Client: My target is the dinitrogenase iron-molybdenum cofactor biosynthesis domain-containing protein from a Micrarchaeota archaeon, possibly just one domain of it: MIEEYSFGRIVISGKEYSNDVILIGGKVYPEWWRRKGHFLSREDLGPILKAQIRTLIIGKGYNSVMRIGEDVREYCREKGIELIELGSREAVEKVNELMWGKRHATKDDADSAKPAKGIAAGIHLTC

The starting design is a 74-residue minibinder: LSIKELEYLIKKNLEMMMYLSVEFAGVGEKEAIEAKKKGDKEIYDQYMFNEEQYEFYYHLNRFLKEQLKKKRAQ

Folding the sequences together gives this model.
């Protein structure tokens, strides 16, 4: 799970990352570089484009400045993916909730310790 | 460049990116476009300058981090 987040820094499962990350079903794809640092286009989704997901969480940066391209929104609509866009602090909390069930462990999935497979995230650490 | 020099440059670039991020939180793309429509080109031009500066540091830091990884692998 995501243990810490600050400007330009994130700690996931005991490992520190100093650049943007993609998360798919608990797997970390580090070194997430985009063509433009504060803009997300469809081609920037990388491994997400090959994943079978139902929910995509986008952390728009420390100050929520990153813009999400219409091509990303159209891709999500075409695939039936729920796009959740938040400032990166709130996105970290949402990822922990949806991918690891942290805040709702006693609800319907209390025994599901493993990360949810249908959840992906892209977390922008700066901007 | 040495490991220490690369680390220093990466840190300074990150500080500039933080400064620009705060500027964007005050005036983003939407606000700049609206200002231009109202005839306030100064706000729009400042936004465009800040965007160009952020992208410069973003890509420079990608390069510097790659160099740092190579140096540490020696």
């Amino acid at each position: 799970m995501i243990e810490e987040y600050s400007f330009g820094r994130i700690v996931i499962s005991g490992k520190e990352y100093s650049n943007d990350v993609i998360l798919i079903g608990g797997k970390v794809y580090p070194e997430w570089w985009r063509r433009k640092g504060h803009f997300l286009s469809r081609e920037d989704l990388g491994p997400i484009l090959k994943a079978q997901i139902r929910t995509l969480i986008i952390g728009k940066g420390y100050n929520s400045v990153m813009r999400i391209g219409e091509d990303v929104r159209e891709y999500c609509r075409e695939k039936g993916i729920e796009l959740i866009e938040l400032g990166s602090r709130e996105a970290v909390e949402k990822v922990n909730e949806l991918m690891w069930g942290k805040r709702h462990a006693t609800k319907d999935d209390a025994d599901s310790a493993k990360p949810a497979k249908g959840i992906a995230a892209g977390i922008h650490l700066t901007c | 460049l040495s490991i220490k020099e690369l680390e220093y440059l990466i840190k300074k670039n990150l500080e500039m990116m933080m400064y620009l991020s705060v500027e964007f939180a005050g005036v983003g793309e939407k606000e700049a476009i609206e200002a231009k429509k109202k005839g306030d080109k100064e706000i729009y031009d400042q936004y465009m300058f800040n965007e160009e500066q952020y992208e410069f540091y973003y890509h420079l830091n990608r390069f510097l981090k790659e160099q740092l990884k190579k140096k540490r692998a020696q």

Where does it sit?

Consultant: On a patch of loops. Binder helix 1 faces target Phe7, Asn63, Val65, Thr126 and Cys127, helix 2 reaches target Arg67, and helix 3 runs along the target loop from Trp33 to His38. All structures and binding effects here are computed, and none is measured. Each round is compared with the parent sequence, meaning the best design so far.

Client: What does Tyr58→Trp + Leu60→Glu do in helix 3?

Consultant: Predicted affinity rises, and this becomes the parent sequence. Tyr58 lies against target Trp33 and Gly37 and hydrogen-bonds to the Arg34 backbone. Trp keeps all that and also rests on target Arg34, Lys36 and His124. Binder position 60 has no lasting contact either way. The broader ring may help, but the substitutions come together, so neither can take the credit.

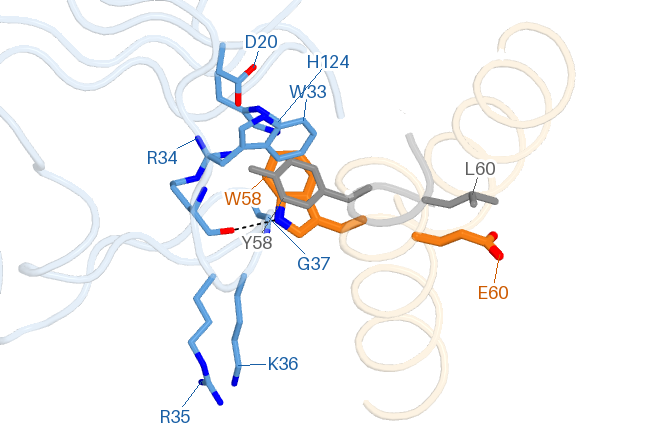
Tyr58→Trp + Leu60→Glu near target Trp33, Arg34, Gly37 and His124, with old side chains gray, new ones orange and target residues blue. Each close-up shows one of several predicted models, with close polar atoms joined by dashes; the discussion ignores those that don't recur across predictions.

Client: And Tyr54→Leu + Glu55→Arg?

Consultant: It ranks far lower. Tyr54 rests on target Gly37, His38 and Cys127 and makes hydrogen bonds there, whereas Leu only touches Cys127. Glu55 hydrogen-bonds to the backbone of target Gly37 and His38, and Arg merely grazes the loop. A carboxylate can accept bonds from backbone NH groups, which Arg cannot, and a positive charge probably suits neighbouring target Lys36 poorly.

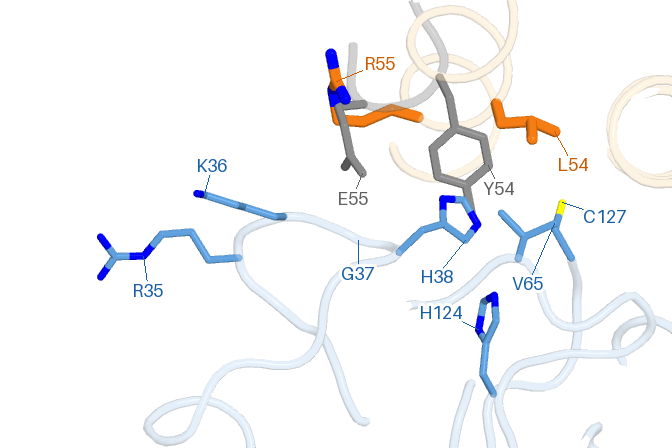
Tyr54→Leu + Glu55→Arg beside target Lys36, Gly37, His38 and Cys127.

Client: How about Glu29→Ser + Glu55→Gln + Lys69→Leu?

Consultant: The combination is predicted to be very harmful. No reliable placement emerges, so the new contacts are unknown. In the parent sequence, Glu29 forms a salt bridge with target Arg67, Lys69 forms one with target Glu31, and Glu55 holds the loop backbone. Removing these charges together plausibly leaves too little to orient the binder.

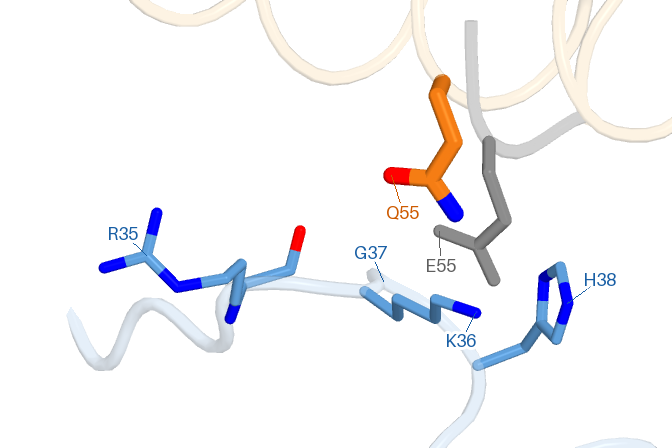
Glu55→Gln with target Arg35, Lys36, Gly37 and His38.

Client: What about Met17→His alone, in helix 1?

Consultant: It is superior by the score and is carried forward. Met only brushes target Cys127, while His settles against target Phe7, perhaps because the two rings pack well. Nearby, binder Ser21 gains contact with Phe7 and a hydrogen bond to target Asn63, and binder Phe24 reaches target His38. Some binder contacts with target Thr126 and Cys127 are given up.

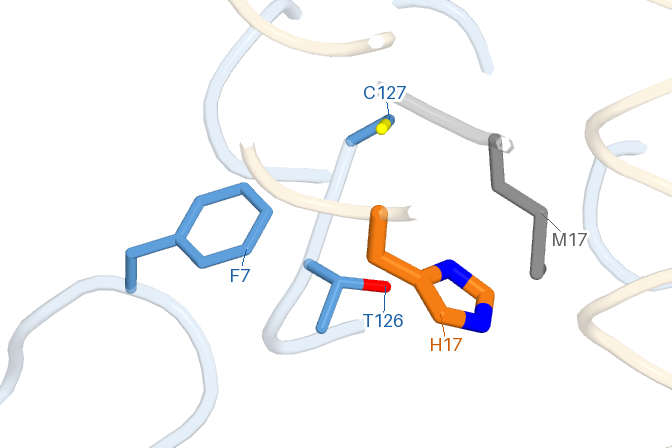
Met17→His among target Phe7, Thr126 and Cys127.

Client: Does Asp40→Asn, in a binder loop, make a difference?

Consultant: Predicted affinity falls sharply. The binder adopts a different pose, yet neither Asp nor Asn has a stable contact with the target, so the contacts at this position don't explain the result.

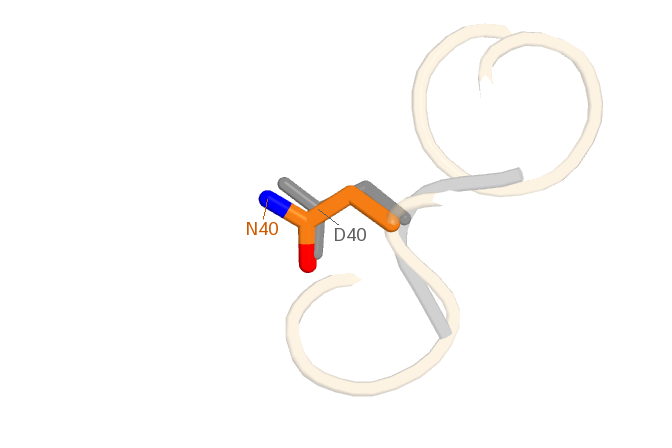
Asp40→Asn, with the old binder overlaid on the new pose and no target residue near enough to draw.

Client: And Gly26→Ala + Asp40→Asn + Trp58→Tyr?

Consultant: This ranks higher, and all three enter the parent sequence. Tyr58 covers less of the target than Trp but retains Trp33, Gly37 and the hydrogen bond to the Arg34 backbone. Binder positions 26 and 40 stay out of the interface. Ala may steady helix 1, since it favors helices more than Gly does, but the contacts don't account for the gain. The result with Asn40 evidently depends on what accompanies it.

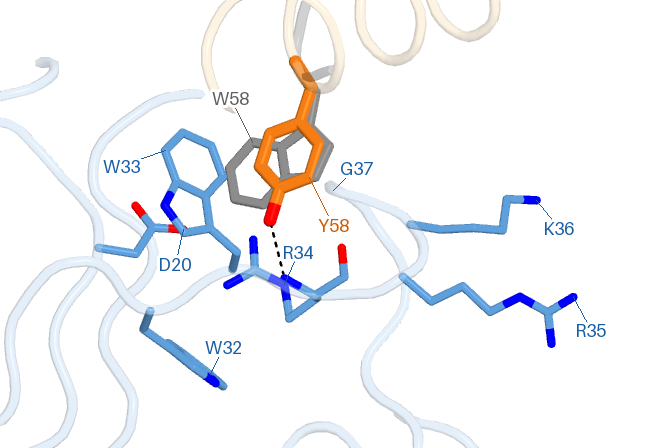
Trp58→Tyr against target Trp33, Arg34, Lys36 and Gly37.

Client: What happens with Tyr47→Leu + His59→Ser in helix 3?

Consultant: The pair is far inferior by the score. His59 hydrogen-bonds to the backbone of target Arg35, and Ser, probably too short, loses that link. Tyr47 only skims target Val65, and Leu has no persistent contact. Binder Tyr54 also loses its bond to target His124, so the damage may extend beyond the substituted positions.

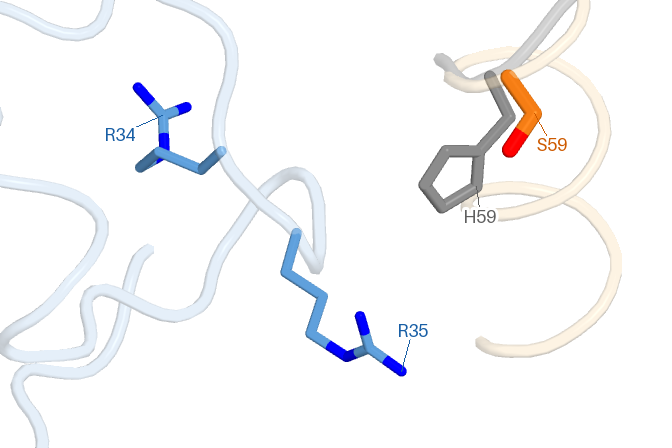
His59→Ser beside target Arg34 and Arg35.

Client: How does Ala25→Phe fare in helix 1?

Consultant: It ranks lower. Ala just grazes target Asn63, whereas Phe lies against target His38, Val65 and Cys127. Binder Phe24 already occupies that surface, however, and now loses its contact with Asn63. The added ring may crowd its neighbour, a reminder that touching more of the target need not improve a prediction.

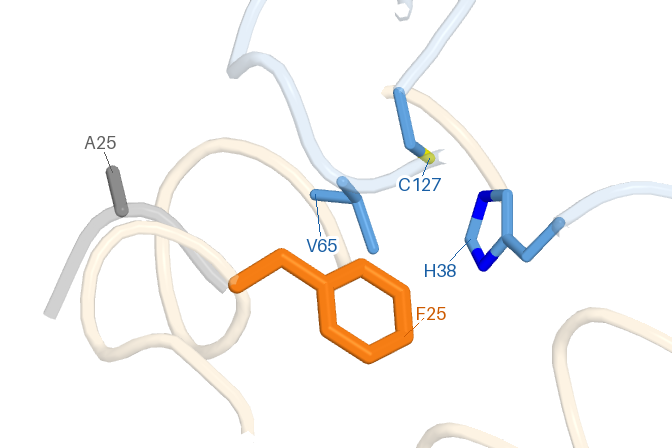
Ala25→Phe near target His38, Val65 and Cys127, with the old binder overlaid on the new pose.

Client: What of Glu29→Tyr + Tyr54→Met + His59→Asp?

Consultant: Predicted affinity falls a long way. Tyr29 still leans on target Arg67 but cannot form the salt bridge. Met54 touches target His38, Val65 and Cys127 but lacks the hydroxyl with which Tyr54 bonds to target His124 and Thr126. Asp59 loses the link to the target Arg35 backbone. Much of the packing survives at these positions, which suggests that it cannot replace the polar interactions.

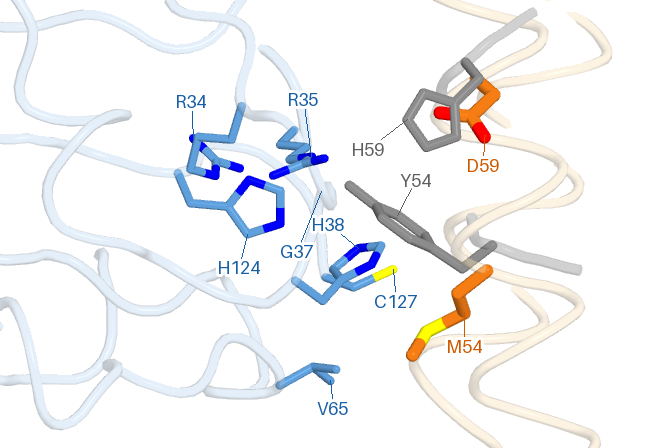
Tyr54→Met + His59→Asp with target Arg35, His38, Val65, His124 and Cys127.

Client: And Leu14→Trp + Ala25→His + Lys65→Asn?

Consultant: Together they are predicted to be strongly harmful. Leu14 sits on target Phe7, while Trp moves to Gly8, and binder His17 and Ser21 leave Phe7 too. His25 makes fuller contact with target Asn63 than Ala does, but the Ser21 bond to it disappears. Asn65 keeps target Trp33 and loses the hydrogen bond that the longer Lys makes to target Asn19. Disrupted packing around Phe7 is one plausible cause.

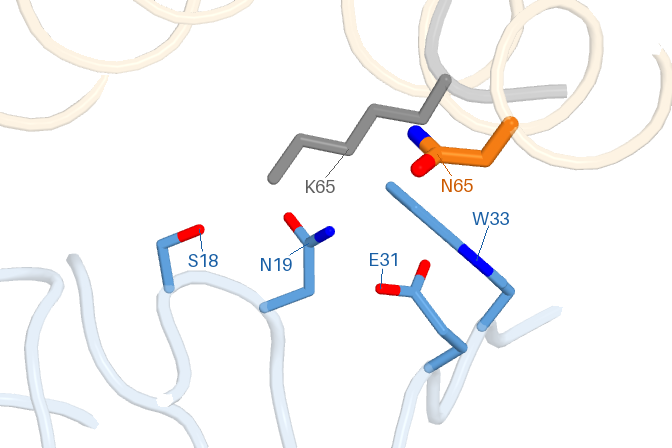
Lys65→Asn near target Ser18, Asn19, Glu31 and Trp33.

Client: What do the predictions say about Phe24→Lys + Glu55→Lys?

Consultant: The variant ranks much lower, and its position on the target is too uncertain to read. Phe24 normally covers target His38, Asn63, Val65 and Cys127, a surface that probably suits a nonpolar ring better than a charged chain. Lys55 replaces the carboxylate that holds the target loop, and it may also repel target Lys36.

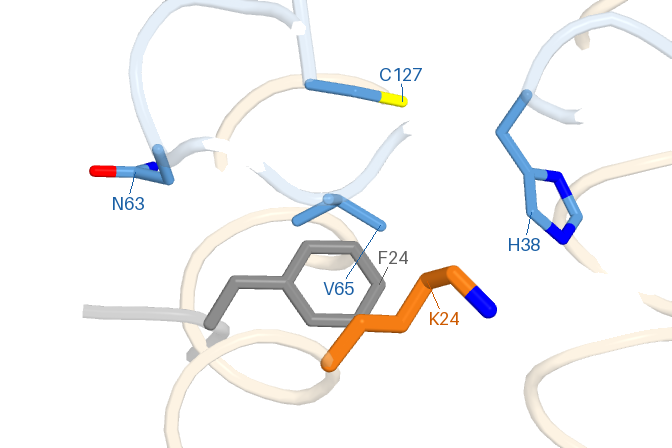
Phe24→Lys with target His38, Asn63, Val65 and Cys127.

Client: How about Ala25→Leu + His59→Leu + Arg62→Trp?

Consultant: By the score, it is greatly inferior. Arg62 rests on target Trp33, and Trp extends that to target Asn19, Glu31 and Trp32. Leu25 presses on target Asn63, which binder Phe24 no longer touches. Leu59 cannot make the side-chain hydrogen bond to target Arg35 and only brushes Trp33. The extra bulk apparently fails to repay what is lost.

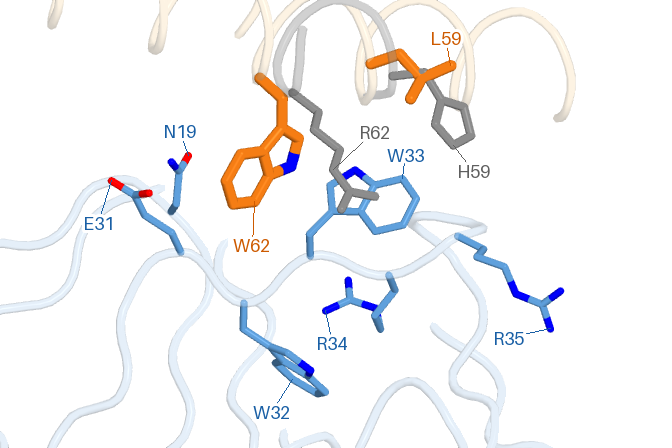
Arg62→Trp + His59→Leu along target Asn19 and Glu31 to Arg35.

Client: What if we apply His17→Met?

Consultant: Predicted affinity falls steeply. His lies on target Phe7, whereas Met turns to target Thr126. Binder Phe24 also loses target Asn63, and binder Glu55 loses its bond to the target His38 backbone. This position has now been changed alone in both directions, and both comparisons favor His, possibly because its contact with Phe7 helps seat helix 1.

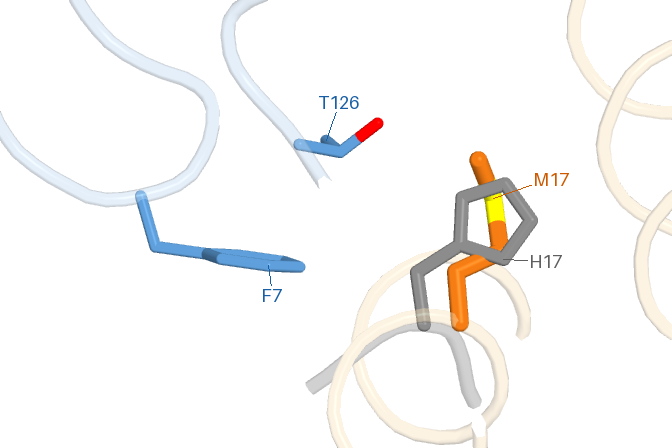
His17→Met beside target Phe7 and Thr126.

Client: And Met18→Glu + Lys71→Ala?

Consultant: The pair is predicted to be harmless, ranking about level, and the parent sequence stays. Glu18 touches target Phe7 just as Met does, perhaps through the nonpolar stretch of its side chain. Binder position 71 has no regular target contact before or after. A new hydrogen bond from binder Lys65 to target Ser18 brings no clear gain.

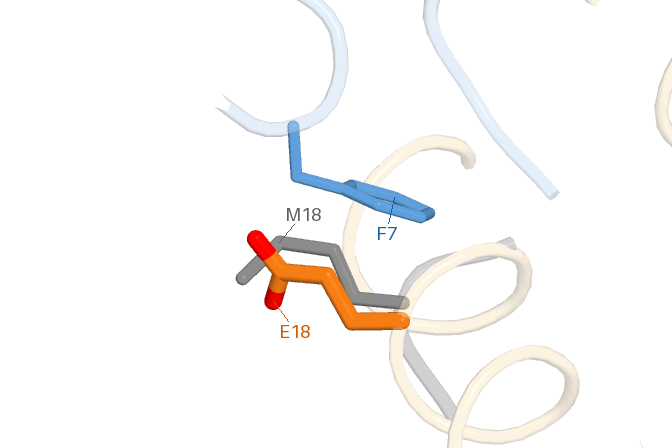
Met18→Glu next to target Phe7.

Client: What does Ser21→Asp + Tyr58→Arg + Asn61→Phe give?

Consultant: A much lower ranking, with a shifted pose. Asp21 stays on target Phe7 but trades the hydrogen bond to Asn63 for one to the Cys127 backbone. Phe61 leaves target Trp33 for Ser18. Arg58 preserves the contacts of Tyr and adds a bond to the target Arg35 backbone, though its charge may sit badly by that basic loop. Binder Phe24 loses target Asn63 and Cys127, so the shift could outweigh any local gain.

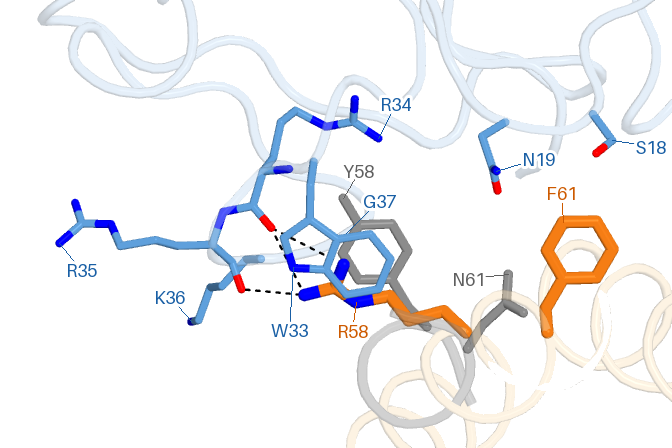
Tyr58→Arg + Asn61→Phe near target Ser18, Trp33, Arg34, Arg35 and Gly37.

Client: How does Glu29→Val + Tyr54→Arg + Tyr58→Gln do?

Consultant: It is predicted to be severely harmful, and no dependable pose is found. Val cannot make the salt bridge to target Arg67, and both tyrosine rings that lie over target Gly37 are gone. With little side chain of its own, that glycine probably leaves a surface well suited to flat rings.

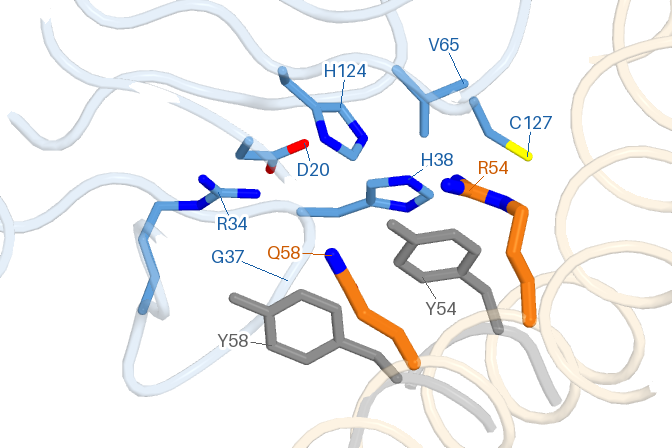
Tyr54→Arg + Tyr58→Gln overlaid on the earlier pose, near target Arg34, Gly37, His38 and His124.

Client: And Tyr47→Trp + Glu55→Leu?

Consultant: This is inferior by the score. Trp47 loses the faint contact of Tyr with target Val65. Leu55 still lies against target Lys36 but cannot hydrogen-bond to the Gly37 and His38 backbone. The setback is smaller than in the other rounds that replace Glu55, although their accompanying substitutions differ, so the replacements cannot be ranked on their own.

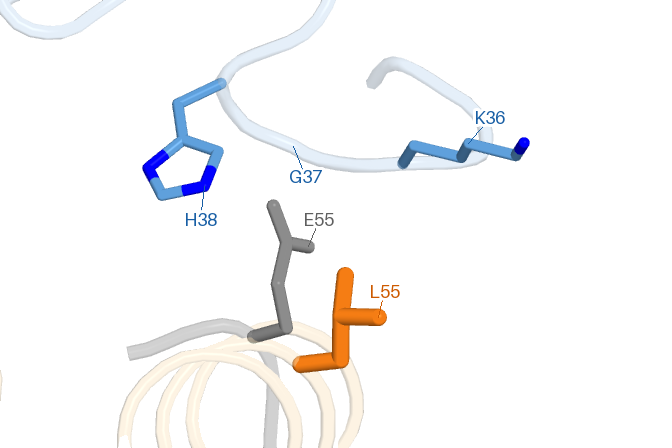
Glu55→Leu against target Lys36, Gly37 and His38.

Client: What about Ser21→Ala + Tyr54→Ala + Asn61→His?

Consultant: Predicted affinity falls heavily, and the pose moves. Ala54 loses all the packing and hydrogen bonds of Tyr. Ala21 gives up target Phe7 and Asn63 for His38, while binder His17 and Met18 also leave Phe7. His61 keeps the contact with target Trp33, making the two alanines the likelier causes.

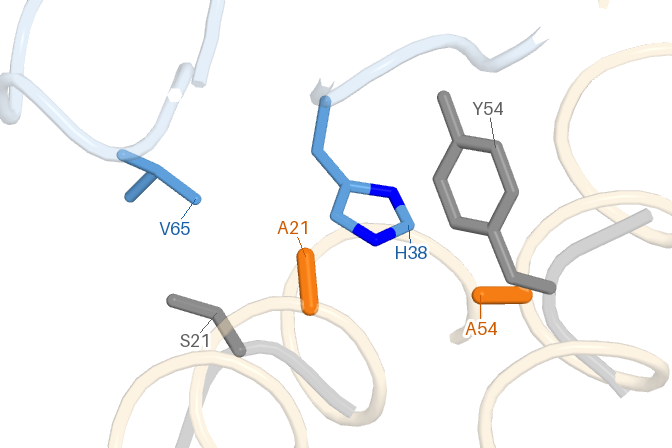
Tyr54→Ala + Ser21→Ala near target His38 and Val65, with the old binder overlaid on the new pose.

Client: And Ala25→Gly + Tyr58→Gln?

Consultant: That ranks far lower. Gly25 skims target Asn63 as Ala does, but may loosen the helix. Gln58 keeps target Trp33 and the bond to the Arg34 backbone, yet no longer covers Gly37. The binder shifts, and its Leu14 and His17 come off target Phe7. Preserving that backbone bond is apparently not enough.

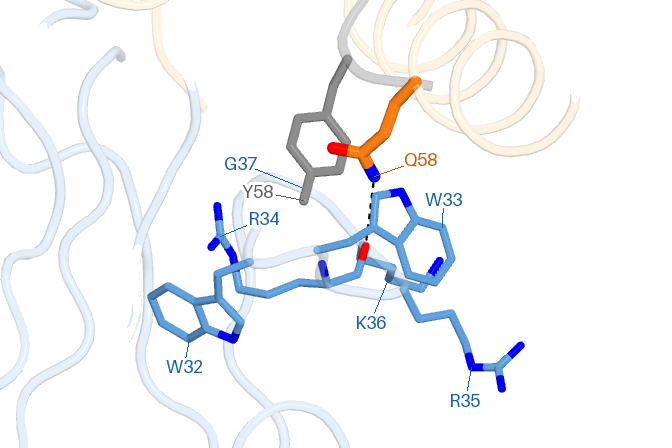
Tyr58→Gln beside target Trp33, Arg34 and Gly37.

Client: Which design is best overall?

Consultant: The one from round six. It differs from the start by Met17→His + Gly26→Ala + Asp40→Asn + Leu60→Glu, ranks far higher, and has a confidently predicted interface. Its sequence is: LSIKELEYLIKKNLEMHMYLSVEFAAVGEKEAIEAKKKGNKEIYDQYMFNEEQYEFYYHENRFLKEQLKKKRAQ

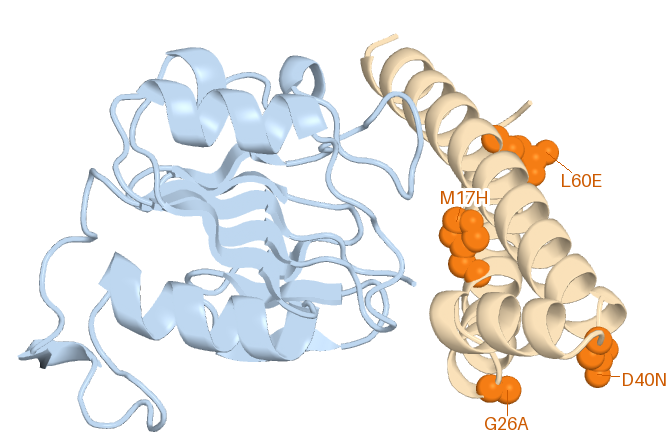
The whole final complex, with the target pale blue, the binder pale orange and side chains that differ from the start as orange spheres.

Client: So what does this target want from a binder?

Consultant: On helix 3, the predictions favor side chains that combine packing with hydrogen bonds. Tyr54 covers target Gly37, His38 and Cys127 while bonding to His124 and Thr126. An aromatic ring at binder position 58, Tyr or Trp, lies on target Trp33 and Gly37. Glu55 and His59 hold the backbone of that same target loop.

On helix 1, they favor His17 against target Phe7, the best-isolated preference, with Leu14 alongside and a more tolerant position 18. Ser21 bonds to target Asn63, Phe24 covers the patch around target Val65, and Ala is the best residue tried at position 25. At the edges, binder Glu29 and Lys69 pair with target Arg67 and Glu31.

The predictions disfavor variants that put positive charge at binder position 55, remove the rings at 24, 54 or 58, add bulk at 25, or give up hydrogen bonds and salt bridges for packing alone. Most of those substitutions come in combinations, so their individual effects remain inferences.